The target is a VRR-NUC domain-containing protein.

Target sequence: MQIENDIEKYLVRQIKRIGALCYKFTSPGTRGVPDRIILYQGNVFFVELKRPGGKPRKDQLKIIEKFKEQLIPVFVIDSKQGVDMLIYAMQSGIARVMPDMSHKKE

Starting nanobody, numbered sequentially along the chain: QLQLVESGGGLVQAGGSLRLSCTASGSTYLMGWFRQGPGKEREFVASIAVGNGITYYADSVKGRFTISRDNAKNTLYLQMNSLKSEDTAVYYCAAFPETDGGYQKLHWGKGTRVTVSS

Folding the sequences together gives this model.
């Protein structure tokens, strides 16, 4: 389908517009790493691209949880509006997600 | 299961003002407003980072709209001044929650309608 490809093209264009770097991300030997790594003004962001309404696969969820354990969020982007909000999160200097403490106390 | 509930929409004369509200049911770190006019795609209006208050505005609304937040009430506001007919749209609250299954996904409210008449 062309919709996910359109979202990816929009992401790449918007990242370039603000002077950031956006590369495909791979980890040989490790399944489920996020699709893209983004570098912007000393911060690193990870993005998983999905069709509208799409969710990460089981292997991707396991990796996302490992990233969260290192205090590194993964953004799941399934729309151009999600890209817009990611850009503004990046430009605001927000690199981390505050964890839900009710889930983490166990 | 972040819930976002907008209010404050209505009919207003051109040149007038209106204030929209959005109450969030849980913690967020970035909130914003989008709008969708007739026959148009949903477009960005404004955003605010919850932790440091940094804001961004679409060029079409700069100087006329002000985004703000009441942390105690977990409520996002959009003050809209000097309204124009092109501001007619359904306005949507959007947010990245602090918790959502270990990843960040954008959440949406149901929208509130603003009609600007001449």
């Amino acid at each position: 389908m062309q919709i996910e490809n359109d979202i990816e093209k929009y992401l790449v264009r918007q990242i370039k517009r603000i002077g950031a770097l956006c590369y495909k991300f791979t980890s040989p030997g490790t399944r489920g790493v996020p699709d893209r790594i983004i570098l912007y003004q000393g911060n690193v962001f990870f993005v998983e691209l999905k069709r509208p309404g799409g969710k990460p696969r089981k292997d991707q969820l396991k990796i996302i949880e490992k990233f969260k354990e290192q205090l590194i969020p993964v953004f799941v982007i399934d729309s151009k509006q999600g890209v817009d909000m990611l850009i503004y999160a990046m430009q605001s200097g927000i690199a981390r997600v505050m964890p839900d403490m009710s889930h983490k106390k166990e | 299961q972040l819930q976002l509930v907008e209010s404050g929409g209505g009919l207003v004369q051109a040149g007038g003002s209106l204030r929209l509200s959005c109450t969030a049911s849980g913690s967020t770190y970035l909130m914003g407003w989008f709008r969708q006019g007739p026959g148009k795609e949903r477009e960005f209006v404004a955003s605010i980072a919850v932790g440091n208050g940094i804001t961004y505005y679409a060029d079409s609304v700069k100087g006329r709209f002000t985004i703000s937040r009441d942390n105690a009430k977990n409520t996002l506001y959009l003050q809209m001044n000097s309204l124009k007919s092109e501001d007619t749209a359904v306005y949507y609250c959007a947010a990245f929650p602090e918790t959502d299954g270990g990843y960040q996904k954008l959440h949406w409210g149901k929208g509130t309608r603003v009609t600007v008449s001449s």

All structures and outcomes here are computed predictions, and none has been measured.

Round 1 makes Gly32→Tyr in the binder, where the glycine only grazes target Met85. If I had to sum up the prediction, it'd be far worse. The variant has no reliable pose, and the starting design remains the template. Probably the binder lies too close to the target helix here to fit an aromatic ring.

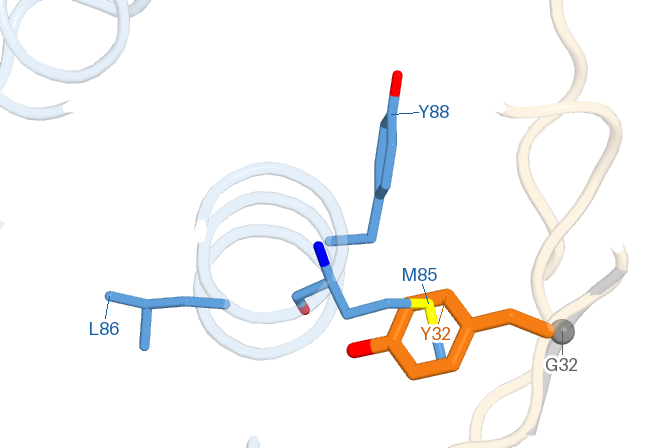
Gly32→Tyr laid onto the template's pose near target Met85, Leu86 and Tyr88, with the old residue gray, the new one orange and target residues blue. These views use one predicted model apiece and draw its polar contacts as dashes; only those that persist from model to model count as bonds in the text.

Round 2 pairs Glu98→Ala with Gln104→Glu. Binder Glu98 has no lasting contact, while Gln104 rests on target Phe75 and forms backbone-to-backbone hydrogen bonds with Val74 and Val76. Compared with the template, the pair is predicted to preserve affinity, and it is not kept. Ala98 stays free, and Glu104 retains the old contacts and adds target Pro73. Pairing with this strand uses the main chain, which may explain the tolerance.

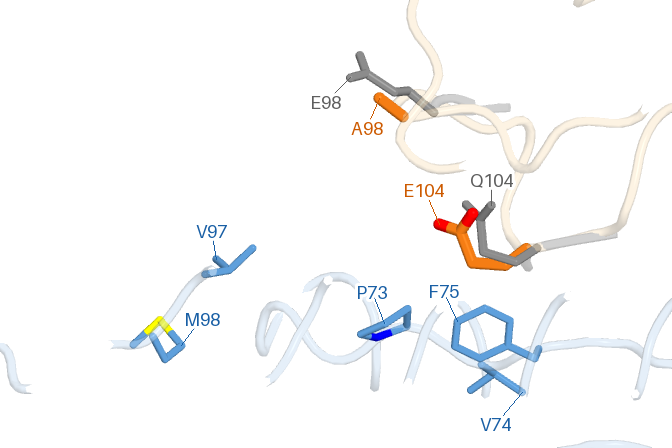
Gln104→Glu and Glu98→Ala, with target Pro73, Val74, Phe75 and Met98.

Round 3 tries Ser47→Arg and Tyr103→Trp. Binder Ser47 brushes target Met85 and Tyr88, and Tyr103 nestles among target Pro56, Leu61, Ile64 and Val76. Owing to these mutations, the modelled complex weakens greatly, and both are dropped. No dependable pose emerges. Both replacements are larger, so either could crowd the interface.

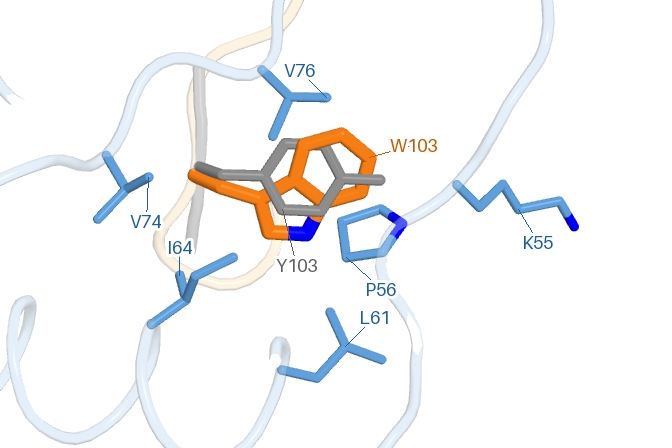
Tyr103→Trp among target Pro56, Leu61, Ile64 and Val76.

Round 4 makes Gly102→Phe in the binder's long CDR3 loop, where the glycine skims target Ile64 and Lys68. In a word, the prediction is better, and this variant becomes the template. Phe102 lies against target Glu65, and binder Gly101 gains a backbone hydrogen bond to target Lys68. The ring may help by covering the helix, or replacing a flexible glycine may simply steady the loop.

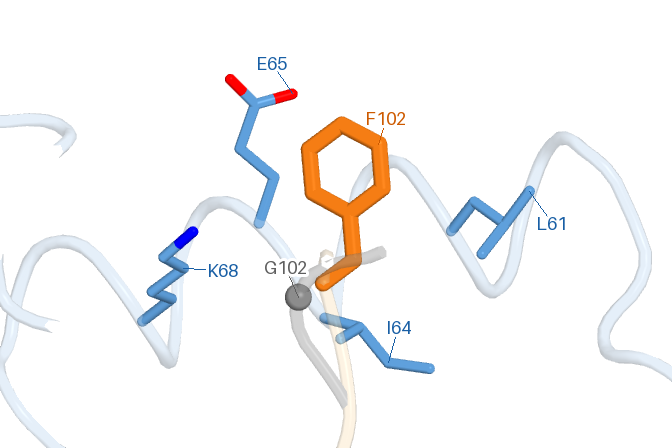
Gly102→Phe beside target Leu61, Ile64, Glu65 and Lys68.

Round 5 combines Tyr56→His, Tyr103→Leu and Leu106→Gly. Binder Tyr56 sits on target Tyr88 and Gln91 and hydrogen-bonds to the latter's backbone, Tyr103 fills its hydrophobic patch, and Leu106 covers target Met85. Relative to the template, the set is predicted to reduce affinity sharply and is discarded. His56 stays in contact but lacks the hydrogen bond, Leu103 reaches only target Leu61 and Ile64, and Gly106 lets go of Met85. The bond to target Lys68 also disappears. Lost hydrophobic coverage probably outweighs some new packing elsewhere, though no single mutation can be blamed.

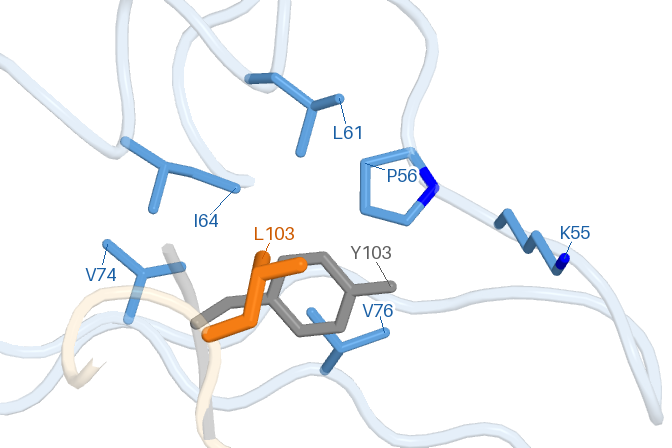
Tyr103→Leu, with target Pro56, Leu61, Ile64 and Val76.

Round 6 brings Ala94→Tyr, Asp100→Asn and Tyr103→Thr. Binder Ala94 grazes target Met85, binder Asp100 grazes the target's Lys68 and Asp100, and Tyr103 bridges the target's Leu61 helix and Val76 strand. With these changes the predicted complex is much weaker, so the template stands. The binder cannot be placed with confidence. Threonine may be too short for the patch, or tyrosine too bulky for position 94.

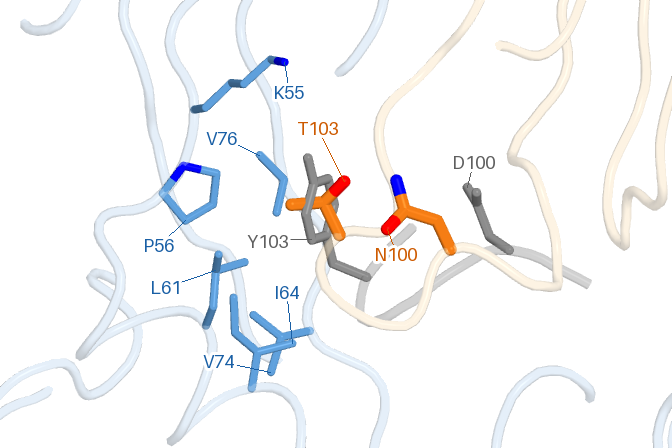
Tyr103→Thr and Asp100→Asn, with target Pro56, Leu61, Ile64 and Val76.

Round 7 tests Ala49→Phe alone, at a binder methyl group that meets target Ile94. My short verdict on the prediction is far worse, and alanine stays. There is no trustworthy pose to inspect, but a space that suits a methyl group plausibly cannot hold a phenyl ring, however hydrophobic its neighbour.

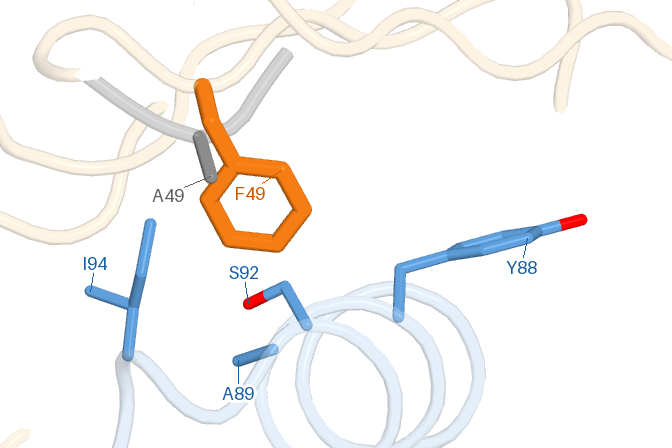
Ala49→Phe near target Tyr88, Ala89, Ser92 and Ile94.

Round 8 joins Met31→Pro to Ile54→Gln. Binder Met31 hardly reaches target Met85, and Ile54 leans on target Ser92. Against the template, the pair is expected to lower affinity greatly and is set aside. Pro31 remains marginal, Gln54 mostly withdraws from Ser92, and binder Tyr56 loses its hydrogen bond, although binder Phe44 and Ser47 settle onto Met85. Proline may distort the backbone, or the polar glutamine may cover the helix end less well.

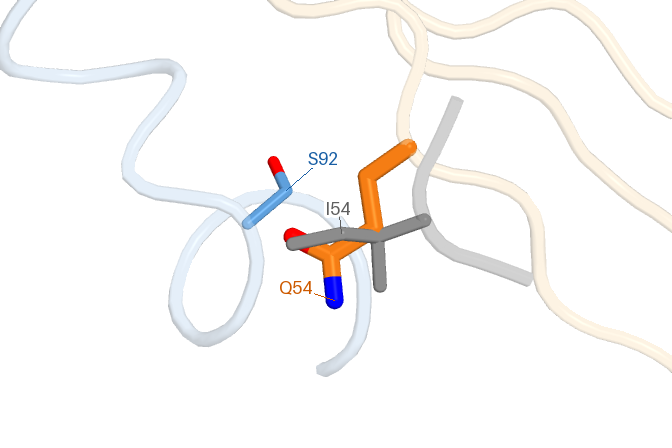
Ile54→Gln beside target Ser92.

Round 9 makes Ala95→Trp and Thr99→Lys. Binder Ala95 lightly touches target Met85, and Thr99 rests against target Asp100. As a result of the pair, the computed complex weakens severely, and neither is kept. Trp95 gains no packing, Lys99 finds no steady partner despite the nearby acid, and binder Tyr29 leaves target Ile94. A bulky ring at the base of CDR3 could be displacing the loops, though the lost threonine contact may also matter.

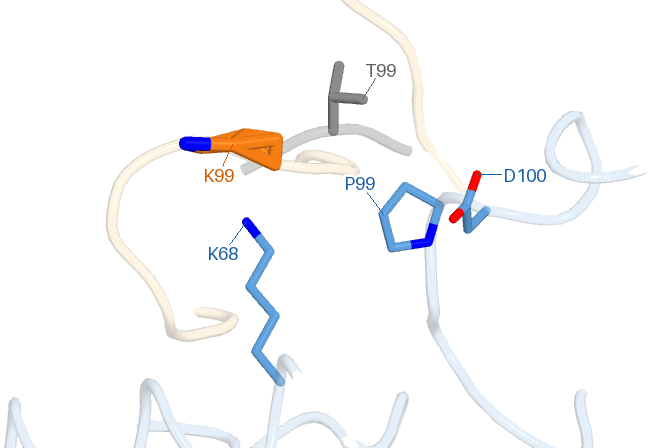
Thr99→Lys, with target Lys68, Pro99 and Asp100.

Round 10 introduces Asn52→Ser, Asp100→Ile and Gly101→Lys. Binder Asn52 hydrogen-bonds to the backbone of target Ser92, binder Asp100 makes only glancing contacts, and Gly101 bonds through its backbone to target Lys68. In one word, the forecast is neutral, and the template is unchanged. Ser52 gives up its bond, while the backbones of Ile100 and Lys101 both engage Lys68. Binder Phe102 comes off target Glu65, suggesting that this contact is dispensable or that gains and losses cancel.

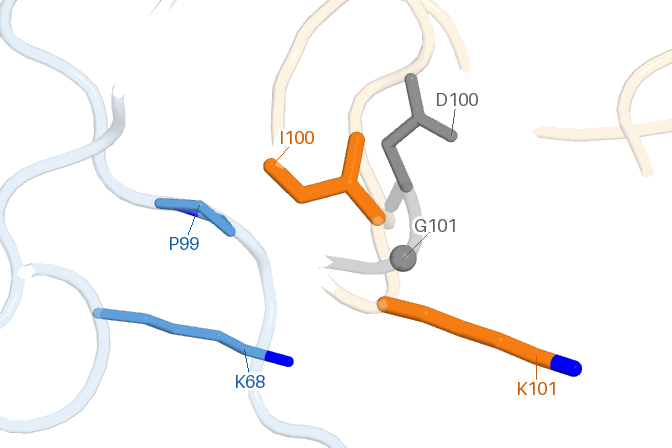
Asp100→Ile and Gly101→Lys near target Lys68 and Pro99.

Round 11 tries Gly101→Ser and Phe102→His, at the binder residues that meet target Lys68 and Glu65 respectively. Compared with the template, they are predicted to maintain affinity and are not adopted. Ser101 keeps the backbone bond, while His102 only skims the helix. The benefit in round 4 may therefore owe more to loop shape than to the phenyl ring's packing.

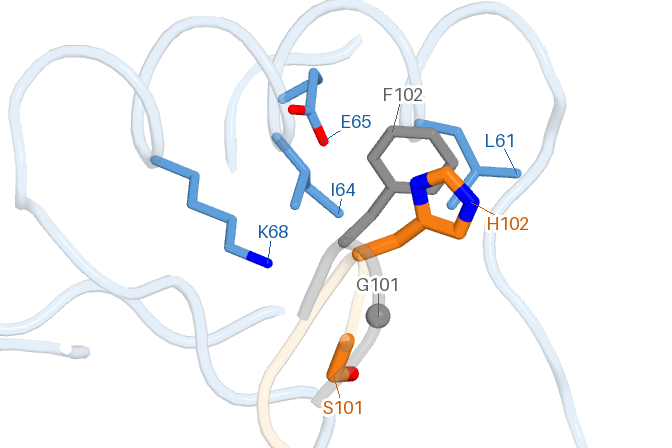
Phe102→His and Gly101→Ser, with target Leu61, Ile64, Glu65 and Lys68.

Round 12 pairs Phe96→Leu with Gln104→Ile. Binder Phe96 contacts target Phe75, Met85 and Leu86, and Gln104 runs along the target strand over Phe75. Owing to these mutations, the modelled complex strengthens, and both enter the template. Leu96 touches only Met85, while Ile104 keeps the backbone pairing and covers target Pro73 and Phe75. Binder Lys105 now reaches target Val76 and Asp78 and hydrogen-bonds to the backbone of target Gly54. Isoleucine is hydrophobic and favors strand geometry, so it plausibly suits this site, but its share cannot be separated from the leucine's.

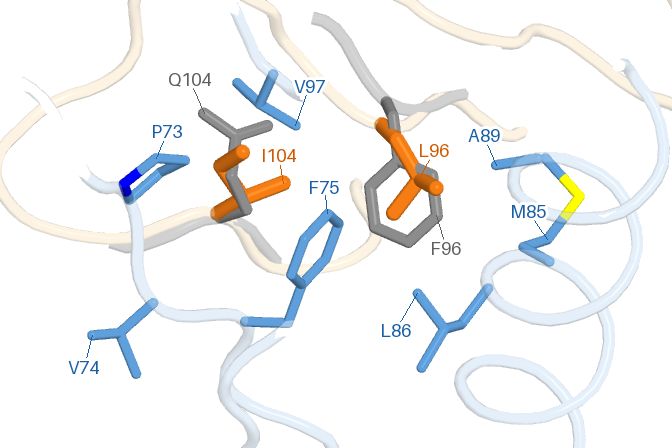
Gln104→Ile and Phe96→Leu, with target Pro73, Phe75, Met85 and Leu86.

Round 13 combines Ser47→Arg with Leu106→Phe. Binder Ser47 lies at the fringe of target Met85 and Tyr88, and Leu106 fits against target Gln81, Gly82 and Met85. Summed up briefly, the prediction is far worse, and the template holds. No convincing pose is found. Arg47 is shared with round 3, which casts suspicion on a long, charged side chain there, although Phe106 could also clash with the helix.

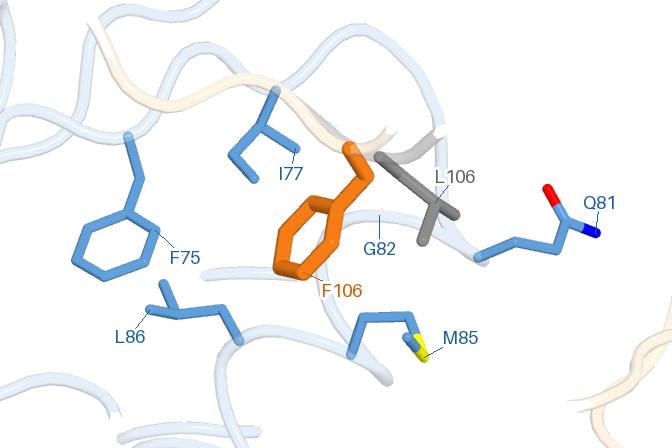
Leu106→Phe near target Phe75, Gln81, Gly82 and Met85.

Round 14 makes Tyr56→His, Phe102→Leu and Lys105→Ser. Binder Tyr56 holds target Tyr88 and Gln91, Phe102 meets target Glu65, and Lys105 contacts target Gly54 and Val76 and forms a salt bridge with Asp78. Set against the template, the trio is predicted to enhance affinity and is carried forward. His56 keeps its packing without the hydrogen bond, Leu102 touches target Ile64 as well as Glu65, and Ser105 merely brushes Val76. Leucine may fit the helix better, and exposed polar bonds often yield little because water competes for them. Which mutation helps is unresolved.

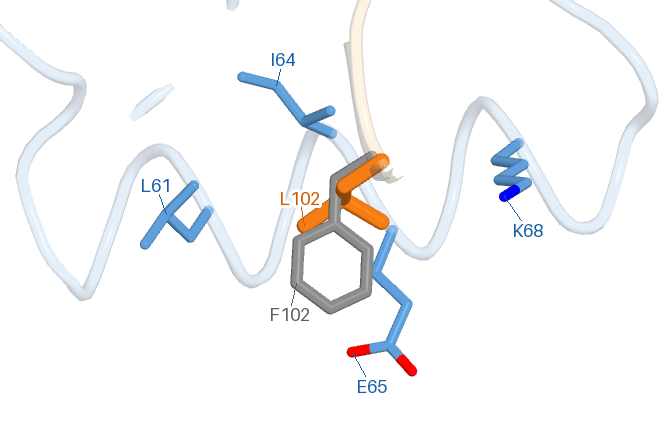
Phe102→Leu beside target Leu61, Ile64, Glu65 and Lys68.

Round 15 applies His56→Tyr and Pro97→Ala. Binder His56 lies on target Tyr88 and Gln91, and Pro97 has no stable partner. Through this pair the computed complex grows stronger, giving a new template. Tyr56 touches the same residues without recovering its hydrogen bond, Ala97 stays off the target, and binder Tyr29 loses target Ile94. The contacts do not explain the gain.

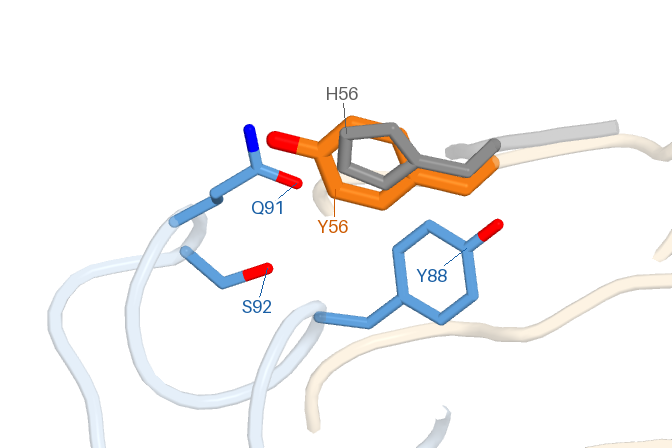
His56→Tyr, with target Tyr88, Gln91 and Ser92.

Round 16 tests Leu96→Glu and Ser105→Ile. Binder Leu96 presses on target Met85, and Ser105 just reaches target Val76. If I had to sum up the computed effect, it'd be much worse, and neither is retained. The pose shifts, leaving Glu96 grazing target Met98 and Ile105 grazing target Val76 and Asp78. Binder Leu102 and Tyr103 lose their hold on the helix bearing target Leu61, Ile64 and Glu65. A likely cause is the cost of burying a carboxylate in a hydrophobic site.

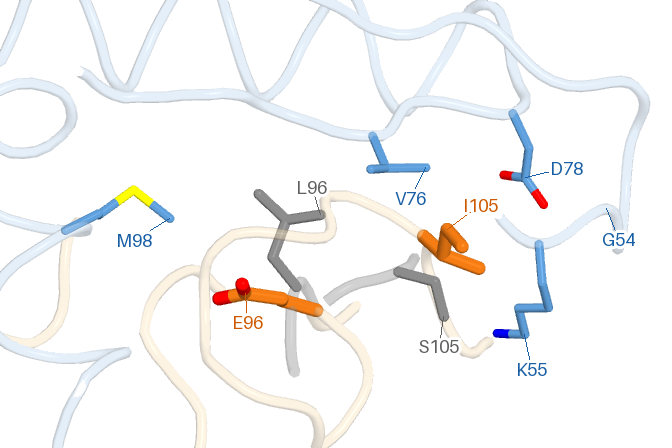
Ser105→Ile and Leu96→Glu, with the old binder laid onto the new pose, near target Val76, Asp78 and Met98.

Round 17 couples Gly101→Arg with Ile104→Glu. Binder Gly101 bonds to target Lys68, and Ile104 pairs with the target strand while covering Pro73 and Phe75. Compared with the template, the pair is predicted to reduce affinity and is dropped. All these contacts persist, so they offer no explanation. Glutamate looked comparable to glutamine in round 2, which would fit a preference for nonpolar isoleucine over either, but Arg101 near a target lysine may contribute.

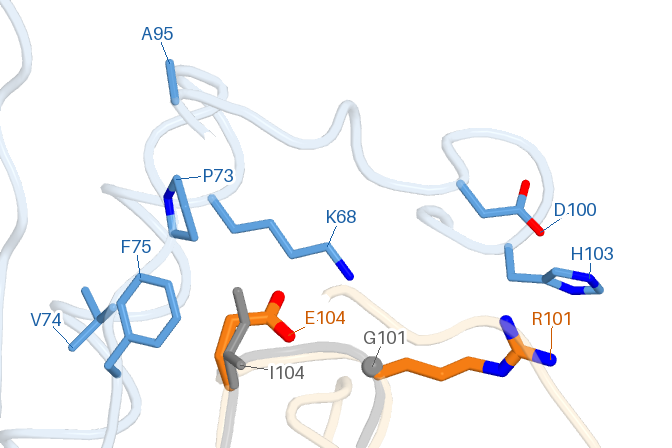
Ile104→Glu and Gly101→Arg, with target Lys68, Pro73, Val74 and Phe75.

Round 18 makes Asn52→Thr and Tyr56→Gln. Binder Asn52 bonds to the backbone of target Ser92, and Tyr56 rests on target Tyr88 and Gln91. With both mutations, the modelled complex holds about as before, and the template stays. Thr52 preserves the bond, presumably through its hydroxyl, and Gln56 keeps Tyr88 while losing Gln91. An aromatic ring at 56 thus seems optional.

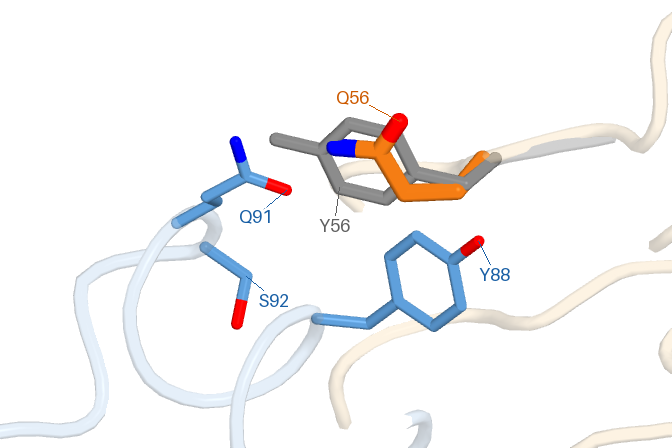
Tyr56→Gln near target Tyr88, Gln91 and Ser92.

Round 19 tries Gly101→Gln and Ser105→Asn. Binder Gly101 has its backbone bond to target Lys68, and Ser105 scarcely meets target Val76. In a word, the prediction is neutral, and neither is adopted. Gln101 keeps the bond, which needs no particular side chain. Asn105 settles onto Val76, apparently to little effect.

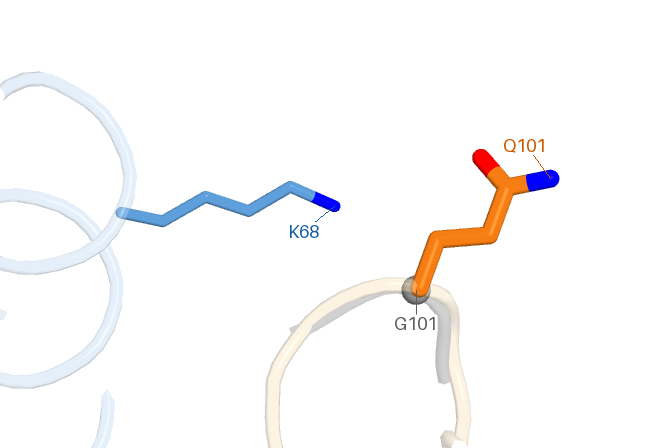
Gly101→Gln beside target Lys68.

The best design in the series is the template from round 15, which has a confident modelled interface and is predicted to be far better than the start. It carries Phe96→Leu, Pro97→Ala, Gly102→Leu, Gln104→Ile and Lys105→Ser.

Final sequence: QLQLVESGGGLVQAGGSLRLSCTASGSTYLMGWFRQGPGKEREFVASIAVGNGITYYADSVKGRFTISRDNAKNTLYLQMNSLKSEDTAVYYCAALAETDGLYISLHWGKGTRVTVSS

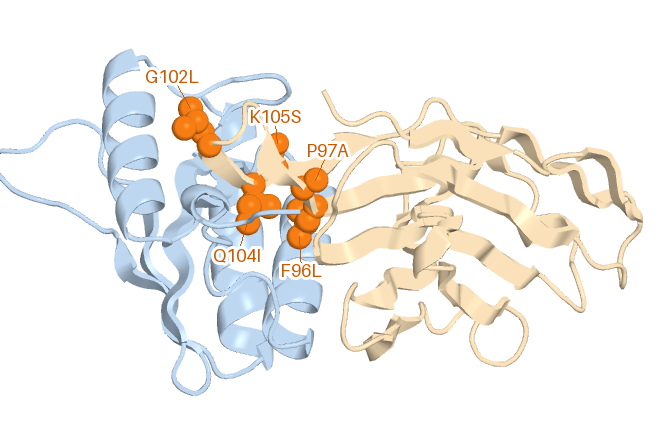
The whole final complex, with the target pale blue, the binder pale orange and the side chains that differ from the start as orange spheres.

The predictions favor a binder whose CDR3 pairs with the target strand at Val74 and Val76 and covers the nonpolar surface around it. That means a hydrophobic, strand-forming isoleucine at binder position 104, a nonpolar residue such as leucine at 96, and a side chain such as leucine or phenylalanine in place of glycine at 102. Binder Tyr103 and Leu106 are best retained, though they were only replaced alongside other mutations. Binder Leu30, Phe34, Phe44 and Trp108 complete the hydrophobic cover of the target helix bearing Gln81, Met85 and Tyr88, with Ala49 and Ile54 near its end.

The edges appear more forgiving. Binder position 101 holds target Lys68 through its backbone with varied side chains, 52 accepts small polar residues, 56 tolerates glutamine, and 105 needs no salt bridge. The predictions most clearly disfavor aromatic bulk at binder positions 32 and 49. On the less certain evidence of combined mutations, they also argue against large residues at 47, 94 and 95, proline at 31, and glutamate in place of Leu96 or Ile104.